# Antibody mutants against Legionella RlpA

The target was the Legionella endolytic peptidoglycan transglycosylase RlpA, with this sequence: MRIAIKTMHCFVITGLLLSLTACMKTKHQAHEPASYKVRGKVYTPLRSAKGYKARGLATFYGKRFHHRKTSNGERYNMYSMTAAHPTLPFNTRLRVRNLKNGRTVVVRINDRGPFYSTRLIDLSYAAASRLGITSSSMVEIQALS

The starting Fv, with its heavy chain (HC) and light chain (LC) each numbered sequentially, was: VH: QVQLVQSGAEVKKPGSSVKVSCKASGGSISDIDVSWVRQAPGQGLEWMGWIVPRLDFTNYAQKFQGRVIITADESSNTAYMELNSLKSEDTAVYYCAKESVKLLSDDDDDDYEYSVIWGQGTMVTVSS VL: DIVLTQTPLSLPVSLGDQASISCRSSQSLLDDDGETWLHWYLQKPGQSPKLLIYKVSNRASGVPDRFSGSGSGTDFTLKISRVEAEDLGVYFCSQIGYLDTETFGAGTKLELK

Predicted starting complex, target first:
Amino acid sequence: MRIAIKTMHCFVITGLLLSLTACMKTKHQAHEPASYKVRGKVYTPLRSAKGYKARGLATFYGKRFHHRKTSNGERYNMYSMTAAHPTLPFNTRLRVRNLKNGRTVVVRINDRGPFYSTRLIDLSYAAASRLGITSSSMVEIQALS
Amino acid sequence: QVQLVQSGAEVKKPGSSVKVSCKASGGSISDIDVSWVRQAPGQGLEWMGWIVPRLDFTNYAQKFQGRVIITADESSNTAYMELNSLKSEDTAVYYCAKESVKLLSDDDDDDYEYSVIWGQGTMVTVSS
Amino acid sequence: DIVLTQTPLSLPVSLGDQASISCRSSQSLLDDDGETWLHWYLQKPGQSPKLLIYKVSNRASGVPDRFSGSGSGTDFTLKISRVEAEDLGVYFCSQIGYLDTETFGAGTKLELK
């Protein structure tokens, strides 16, 4: 079962602006969840993906999860270019480069994980297929603006 | 609902190859994943590999790496498993299968039915 | 590689008996998402396997409630509360793990004494 991320409560930030909609700072700010727990371990999502770059082990997660809700409330579609990361903001677009063969793809973060692991990122089947990843591989991920 | 119908029994000599077909009906082969599993007479089940036809993406059990080729052909709506360099110990019933998940609720990921659809099996006998 | 070890390999019963079949894994089957993809199948002579229990304890559609599954980690059990003639056959446990690989136990033959 995927770990459900509680919906962040939108709260109004009142400033010195004298507008009718100061309290409505855009109806609500549905944003990244607060810190969350997986079997006792706390994970804290990043505020921003700006400048994010990392290297680590990538794998892909199984077809048995197809159509299951992801942590951001979408349904996992193994044919879509998506990925799971424990702390990158949802909807972050990442360039993923397979360091073994030089192939690259762009994925969107729509899920949380991997957990309890040294793995950096779990890819959809579509992303893994395009990268030529049949088990695991070292990758470089880089957030796109 | 998808049904899987396999090709008929085959008798093969050692050193030859066999190619077993698994035809999908009630749906497109490109909308499912196909696994291959074999069973020697009186023995247990042994997973051989899978294909995601829409992605042309395969994974093989280490035991069969280099001898097995799993493919799919969208135009005939059929998956195939080819096993090369046959030996007498490859005598078995060969099955194709697919998982099926049917969500019962839009709001609860734990509210689903899980099933596995099996082909009827294809007996391959390898004898001199 | 994960190895599933079933005991017993043969289980003679009388109709109406309770039956219990063990499946032990060489390593924990708890995945990173807290799920355990351990299944039980029944195979009758000349037939394809039929799914009975998925994910340790969930009965597949149409499976009678006399079948129950339990366990966690490395140790799993299938129980039949009252064996009927239609329950005779070979029972397999299976697991789906890393990269959607699958392994099977060797089977337990449930047969009349």

Every structure and outcome here was predicted, and no binding was measured.

## LC L99R

The LC L99R mutant ranked level with the parent, the starting Fv, and was not kept. In CDR-L3, leucine had rested against the target's F60 and S135, and arginine reached the same residues. Nearby, LC W37 gained contact with target F65. The aliphatic stem of arginine can stand in for a hydrophobic side chain, which may explain the tolerance, but its charge found no partner.

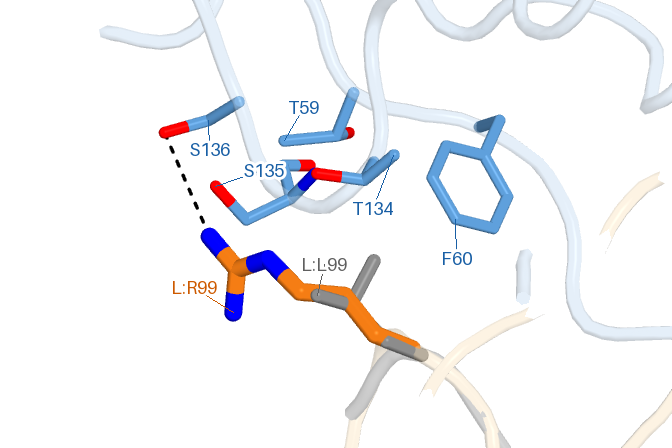
LC L99R beside target T59, F60, T134 and S135, with the old side chain in gray, the new one in orange and target residues in blue. Dashes in these pictures mark polar contacts in a single prediction; the description keeps to bonds found in a majority of the models.

## HC I32L, LC D32E and LC E35L

Combining HC I32L with LC D32E and E35L left the ranking essentially unchanged, and the parent stayed. HC I32 had only grazed target Y79, whereas leucine lay against target H66 and M78 and made a backbone hydrogen bond to Y79. LC E32 preserved the salt bridge to target R119 and added a hydrogen bond to the backbone of target M1. Leucine at LC 35, however, gave up the salt bridge to target R68. Gains and losses may have cancelled, although their separate sizes were unknown.

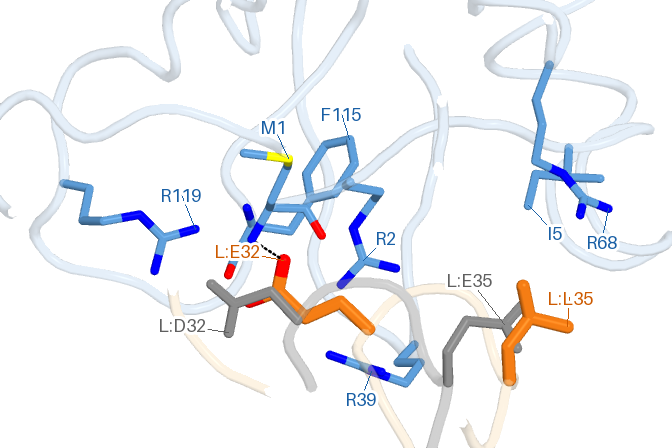
LC D32E and E35L, with target residues including M1, R39, R68 and R119.

## HC S30F, F57Y and L103D

The mutant carrying HC S30F, F57Y and L103D ranked far lower, and no reliable complex was predicted. In the parent, HC F57 of CDR-H2 nestled among target F60, Y125, A128, S129 and T134. HC L103 leaned on target R75, and HC S30 just brushed target Y79. A hydroxyl in the largely nonpolar F57 site, a lost leucine contact or added bulk near Y79 could each have been costly.

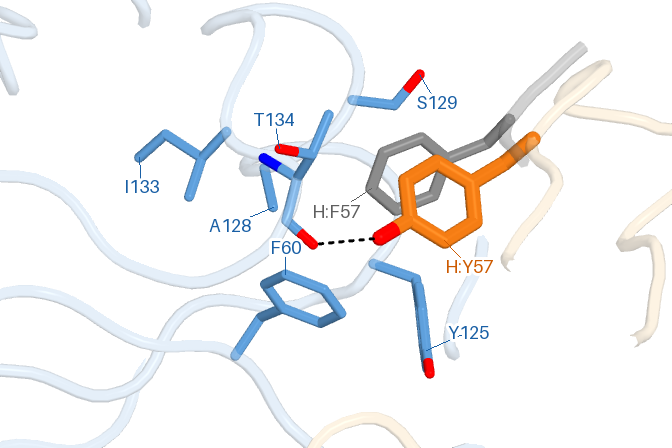
HC F57Y among target F60, Y125, A128, S129, I133 and T134.

## HC N59D, LC L99S and LC D100Q

Ranking fell steeply with HC N59D, LC L99S and LC D100Q, and the Fv could not be placed with confidence. LC D100 had fitted against target G62 and K63, hydrogen-bonded to the K63 backbone and to Y125, and formed a salt bridge with R64. Glutamine is longer and neutral, so it would be unlikely to reproduce that network. Serine at LC 99 also offered less surface to target F60 than leucine or arginine, while HC N59 had made only marginal contact with target T134. The CDR-L3 mutations were the likelier causes, but neither was isolated.

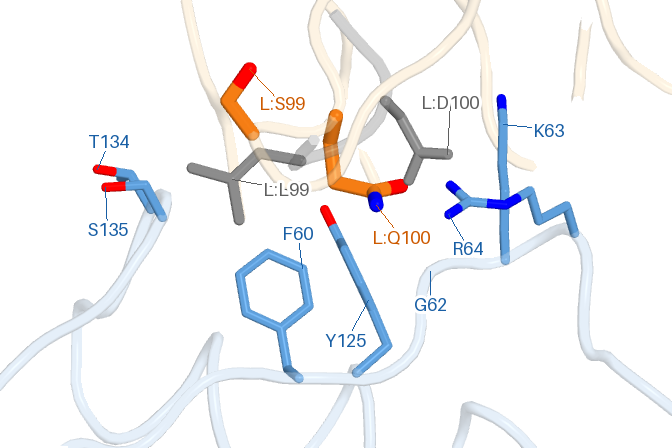
LC D100Q and L99S near target F60, G62, K63, R64, Y125 and S135.

## HC S105D

HC S105D ranked neither higher nor lower to any real degree and was set aside. This CDR-H3 serine had skimmed target R75, and aspartate made no lasting contact with the target. A nearby arginine was evidently not enough to produce a salt bridge, which also requires the side chains to face each other.

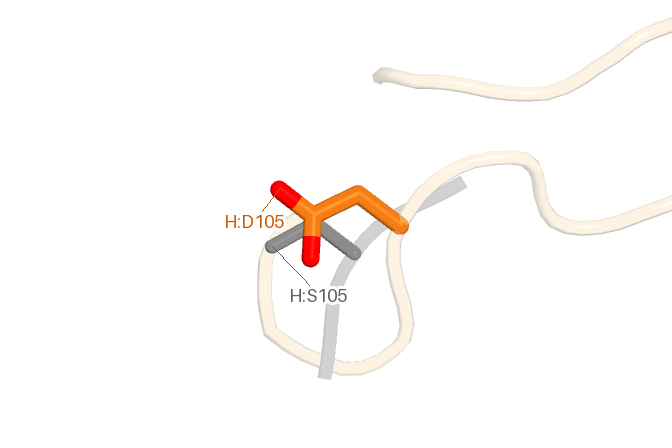
HC S105D, with no target residue close enough to be drawn.

## HC F57Y, LC G34Q and LC I96Q

With HC F57Y, LC G34Q and LC I96Q, the Fv ranked lower than the parent. Tyrosine retained target Y125 and S129 but lost F60, A128 and T134, and neighboring HC L55 lost its backbone hydrogen bond to S129. This suggested that the added hydroxyl kept the ring from seating fully.

LC Q96 exchanged isoleucine's packing against target R64 for a backbone hydrogen bond, while LC 34 remained at the fringe of target R39. The drop could not be assigned to tyrosine alone.

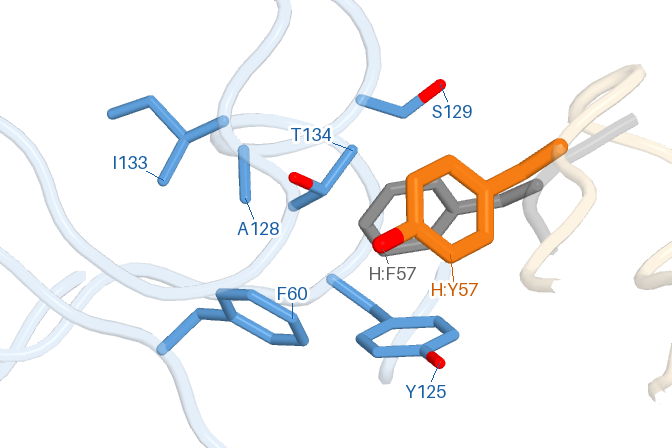
HC F57Y with target F60, Y125, A128, S129, I133 and T134.

## HC L55P, L103I and D110F

A far lower ranking followed HC L55P, L103I and D110F, and the prediction settled on no convincing arrangement. HC L55 had covered target Y79, Y125 and A126 while its backbone hydrogen-bonded to S129. Proline has less reach, lacks an amide hydrogen and restricts the backbone, so it plausibly disturbed CDR-H2. The other mutations altered the branching of a side chain against target R75 and replaced an acid near target R68 with an aromatic ring. Either may have contributed.

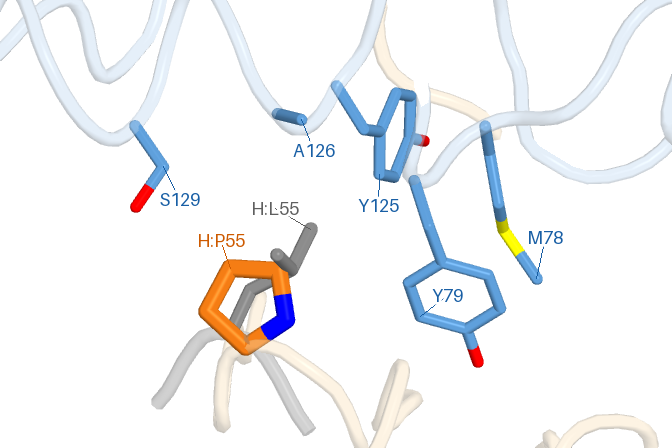
HC L55P near target M78, Y79, Y125, A126 and S129.

## HC D110G

On its own, HC D110G ranked about even with the parent and was not adopted. Aspartate had made only glancing contact with target R68, and glycine had no steady partner. Elsewhere in CDR-H3, HC D106 traded its backbone hydrogen bond to target R75 for a salt bridge, and HC D109 stopped packing against target K69. This acidic loop seemed able to rearrange its contacts at little cost.

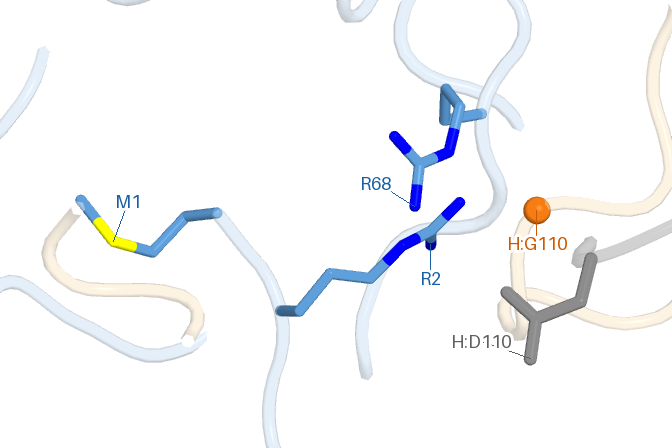
HC D110G with target M1, R2 and R68.

## HC V52L, F57Y and Y112M

The HC V52L, F57Y and Y112M mutant ranked below the parent. Leucine at HC 52 kept target M78 and Y125 but exchanged Y79 for K63. Tyrosine at HC 57 held only Y125, and the backbone hydrogen bond from HC L55 to target S129 again disappeared. Methionine at HC 112 lost the faint contact with target R68.

HC I32 gained contact with target H66 and M78, while LC Y98 left target T59. The repeated loss of CDR-H2 contacts pointed toward F57Y, though its companion mutations could have shared the blame.

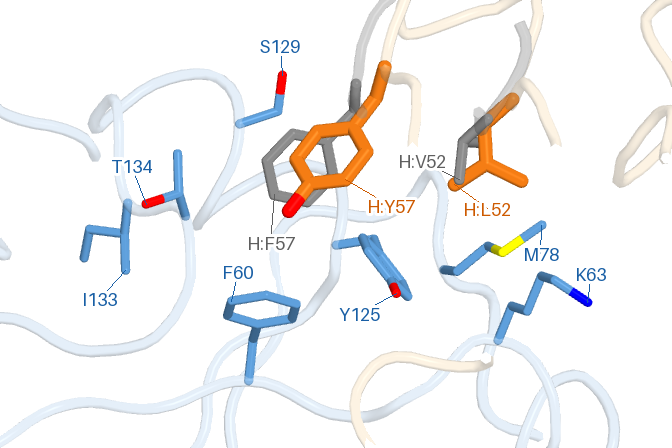
HC F57Y and V52L, with target residues including F60, K63, M78, Y125 and S129.

## HC S35G, LC G34S and LC D100G

Introducing HC S35G, LC G34S and LC D100G sent the ranking far lower and left the binding mode uncertain. HC S35 and LC G34 had been only marginally in contact with target K63 and R39, respectively. Glycine at LC 100, by contrast, removed the carboxylate that had engaged the target's K63 backbone, R64 and Y125. Together with the D100Q mutant, this suggested a need for the short acidic side chain, although the glycine changes might also have altered the Fv's own conformation.

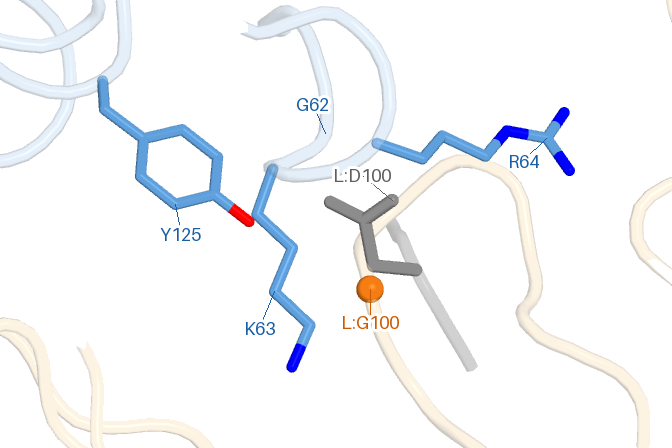
LC D100G beside target G62, K63, R64 and Y125.

## HC V52A, L55K and E99D

HC V52A, L55K and E99D together ranked much lower, with no dependable model of the complex. HC V52 and L55 had jointly covered target M78, Y79, Y125 and A126. Alanine would fill less of that surface, and lysine would bring a charge onto it, so weakened hydrophobic packing was a reasonable inference. Shortening HC E99, which lay just within reach of target R64, had an unknown share in the result.

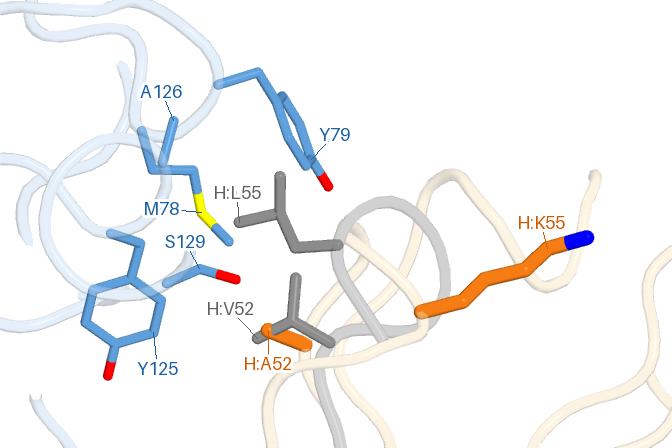
HC L55K and V52A, laid onto the parent's pose, with target M78, Y79, Y125, A126 and S129.

## HC S30M, HC W50F and LC G97Y

The combination of HC S30M, HC W50F and LC G97Y ranked far beneath the parent and gave no trustworthy structure. HC W50 had pressed against target Y125, and the smaller phenylalanine may have left a gap. Tyrosine at LC 97 could have crowded CDR-L3 near target R64 or disfavored a conformation open to glycine. Methionine at HC 30 added bulk beside target Y79. These possibilities could not be separated.

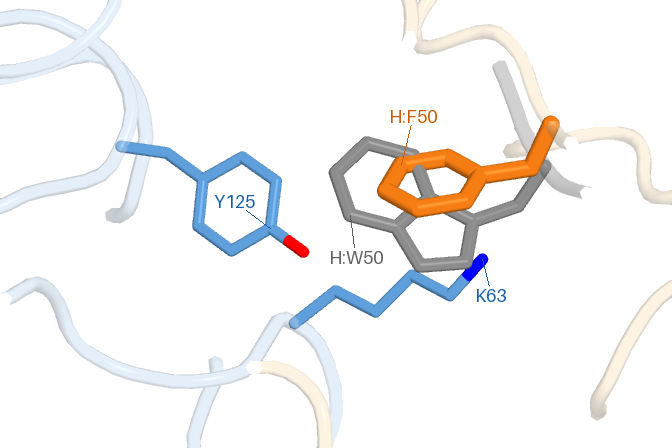
HC W50F next to target K63 and Y125.

## HC N59R

The ranking held steady with HC N59R, so the parent was retained. Asparagine had scarcely reached target T134, whereas arginine hydrogen-bonded to its backbone. The new bond may have done little more than repay the cost of displacing water and ordering a flexible side chain.

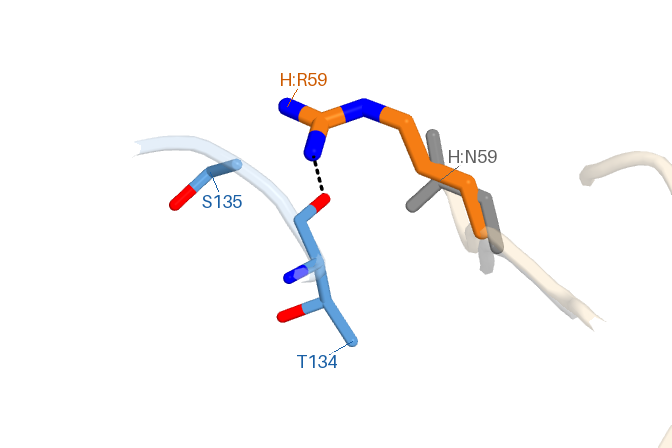
HC N59R beside target T134 and S135.

## HC Y112T

HC Y112T ranked higher and became the new parent. Tyrosine had only brushed target R68, and threonine made no persistent contact, so the residue's own interactions did not explain the gain.

The Fv did shift on the target. HC D106 formed a salt bridge with target R75, and HC D110 settled against R68 and hydrogen-bonded to the K69 backbone. In exchange, HC D109 lost its packing against target K69, LC D32 its salt bridge to R119, and LC Y98 its contact with T59. The small, branched threonine may have helped indirectly by reshaping CDR-H3. Methionine had been tried here only alongside other mutations, so it remained unclear whether simply removing the ring would suffice.

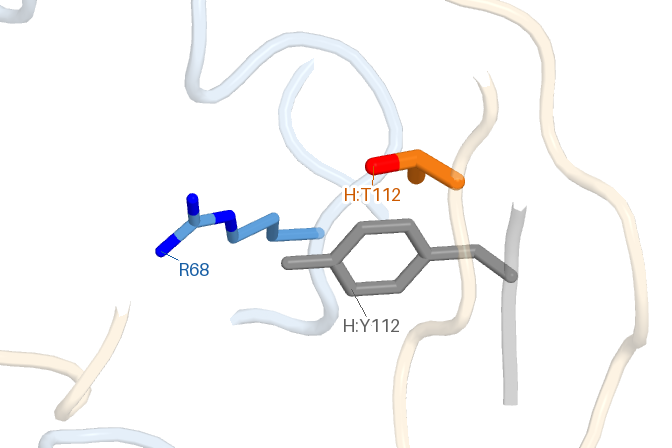
HC Y112T near target R68.

## HC I32F, D33H and V101L

Added to the Y112T parent, HC I32F, D33H and V101L ranked far higher and were carried forward. In CDR-H1, isoleucine had lacked a steady contact, but phenylalanine spread across target K63, H66 and M78. Histidine at HC 33 kept aspartate's packing against K63 and also met target Y125, through both packing and a hydrogen bond. In CDR-H3, valine had merely grazed target R64, H66 and H67, whereas leucine lay against both histidines and made a backbone hydrogen bond to H67.

The LC adjusted too. LC D31 moved its salt bridge from target R68 to R64, and LC W37 gained contact with K63. Backbone-mediated hydrogen bonds to R64 were lost by LC G97 and D100 and gained by LC E35.

The larger side chains appeared to fill underused space around target K63 and H66. No single mutation could take the credit, particularly as leucine and isoleucine at HC 32 had reached H66 and M78 in earlier mutants that ranked no higher.

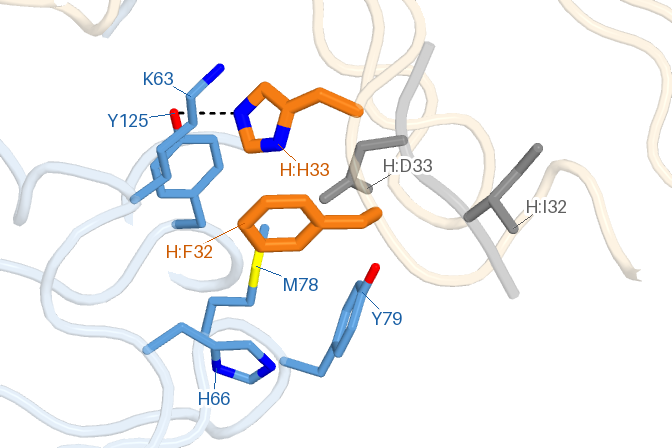
HC D33H and I32F with target K63, H66, M78, Y79 and Y125.

## The resulting Fv

The best design carried HC I32F, D33H, V101L and Y112T, with the LC unchanged. It ranked far higher than the starting Fv, and its interface was predicted with confidence.

Its sequence was: VH: QVQLVQSGAEVKKPGSSVKVSCKASGGSISDFHVSWVRQAPGQGLEWMGWIVPRLDFTNYAQKFQGRVIITADESSNTAYMELNSLKSEDTAVYYCAKESLKLLSDDDDDDTEYSVIWGQGTMVTVSS VL: DIVLTQTPLSLPVSLGDQASISCRSSQSLLDDDGETWLHWYLQKPGQSPKLLIYKVSNRASGVPDRFSGSGSGTDFTLKISRVEAEDLGVYFCSQIGYLDTETFGAGTKLELK

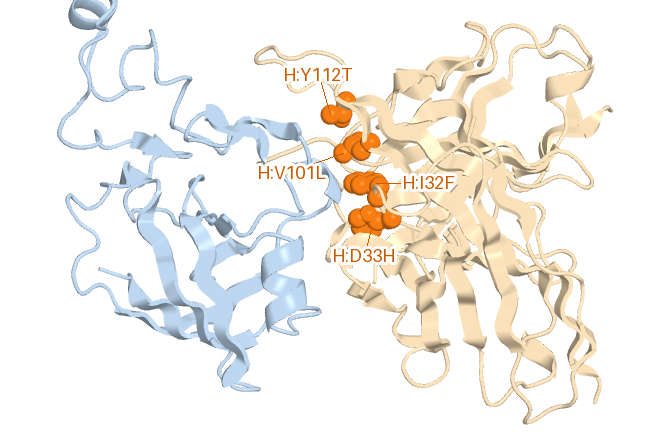
The whole final complex, with the target in pale blue, the Fv in pale orange and the mutated side chains as orange spheres.

## What the predictions favored against RlpA

The predictions favored close hydrophobic and aromatic packing around the target's helical Y125 and neighboring F60, M78 and Y79. HC W50, V52, L55 and F57 supplied most of it, with LC L99 against F60. Beside this patch, the preferred combination placed an aromatic ring at HC 32, histidine at HC 33 and leucine at HC 101, together covering target K63, H66 and H67. A small threonine was favored over tyrosine at HC 112, apparently for indirect reasons.

Acidic side chains suited the target's basic residues. In the final model, HC E99 paired with K63, LC D31 with R64, LC D32 with R39, LC E35 with R68, HC D108 with K69, and HC D106 and D110 with R75. LC D100 hydrogen-bonded to the K63 backbone and Y125.

The changes to avoid were tyrosine at HC 57, proline or lysine at HC 55, smaller side chains at HC 50 or 52, and loss of aspartate at LC 100, although each was seen only in combination with others. Adding a lone charge at LC 99, HC 59 or HC 105 brought no predicted benefit.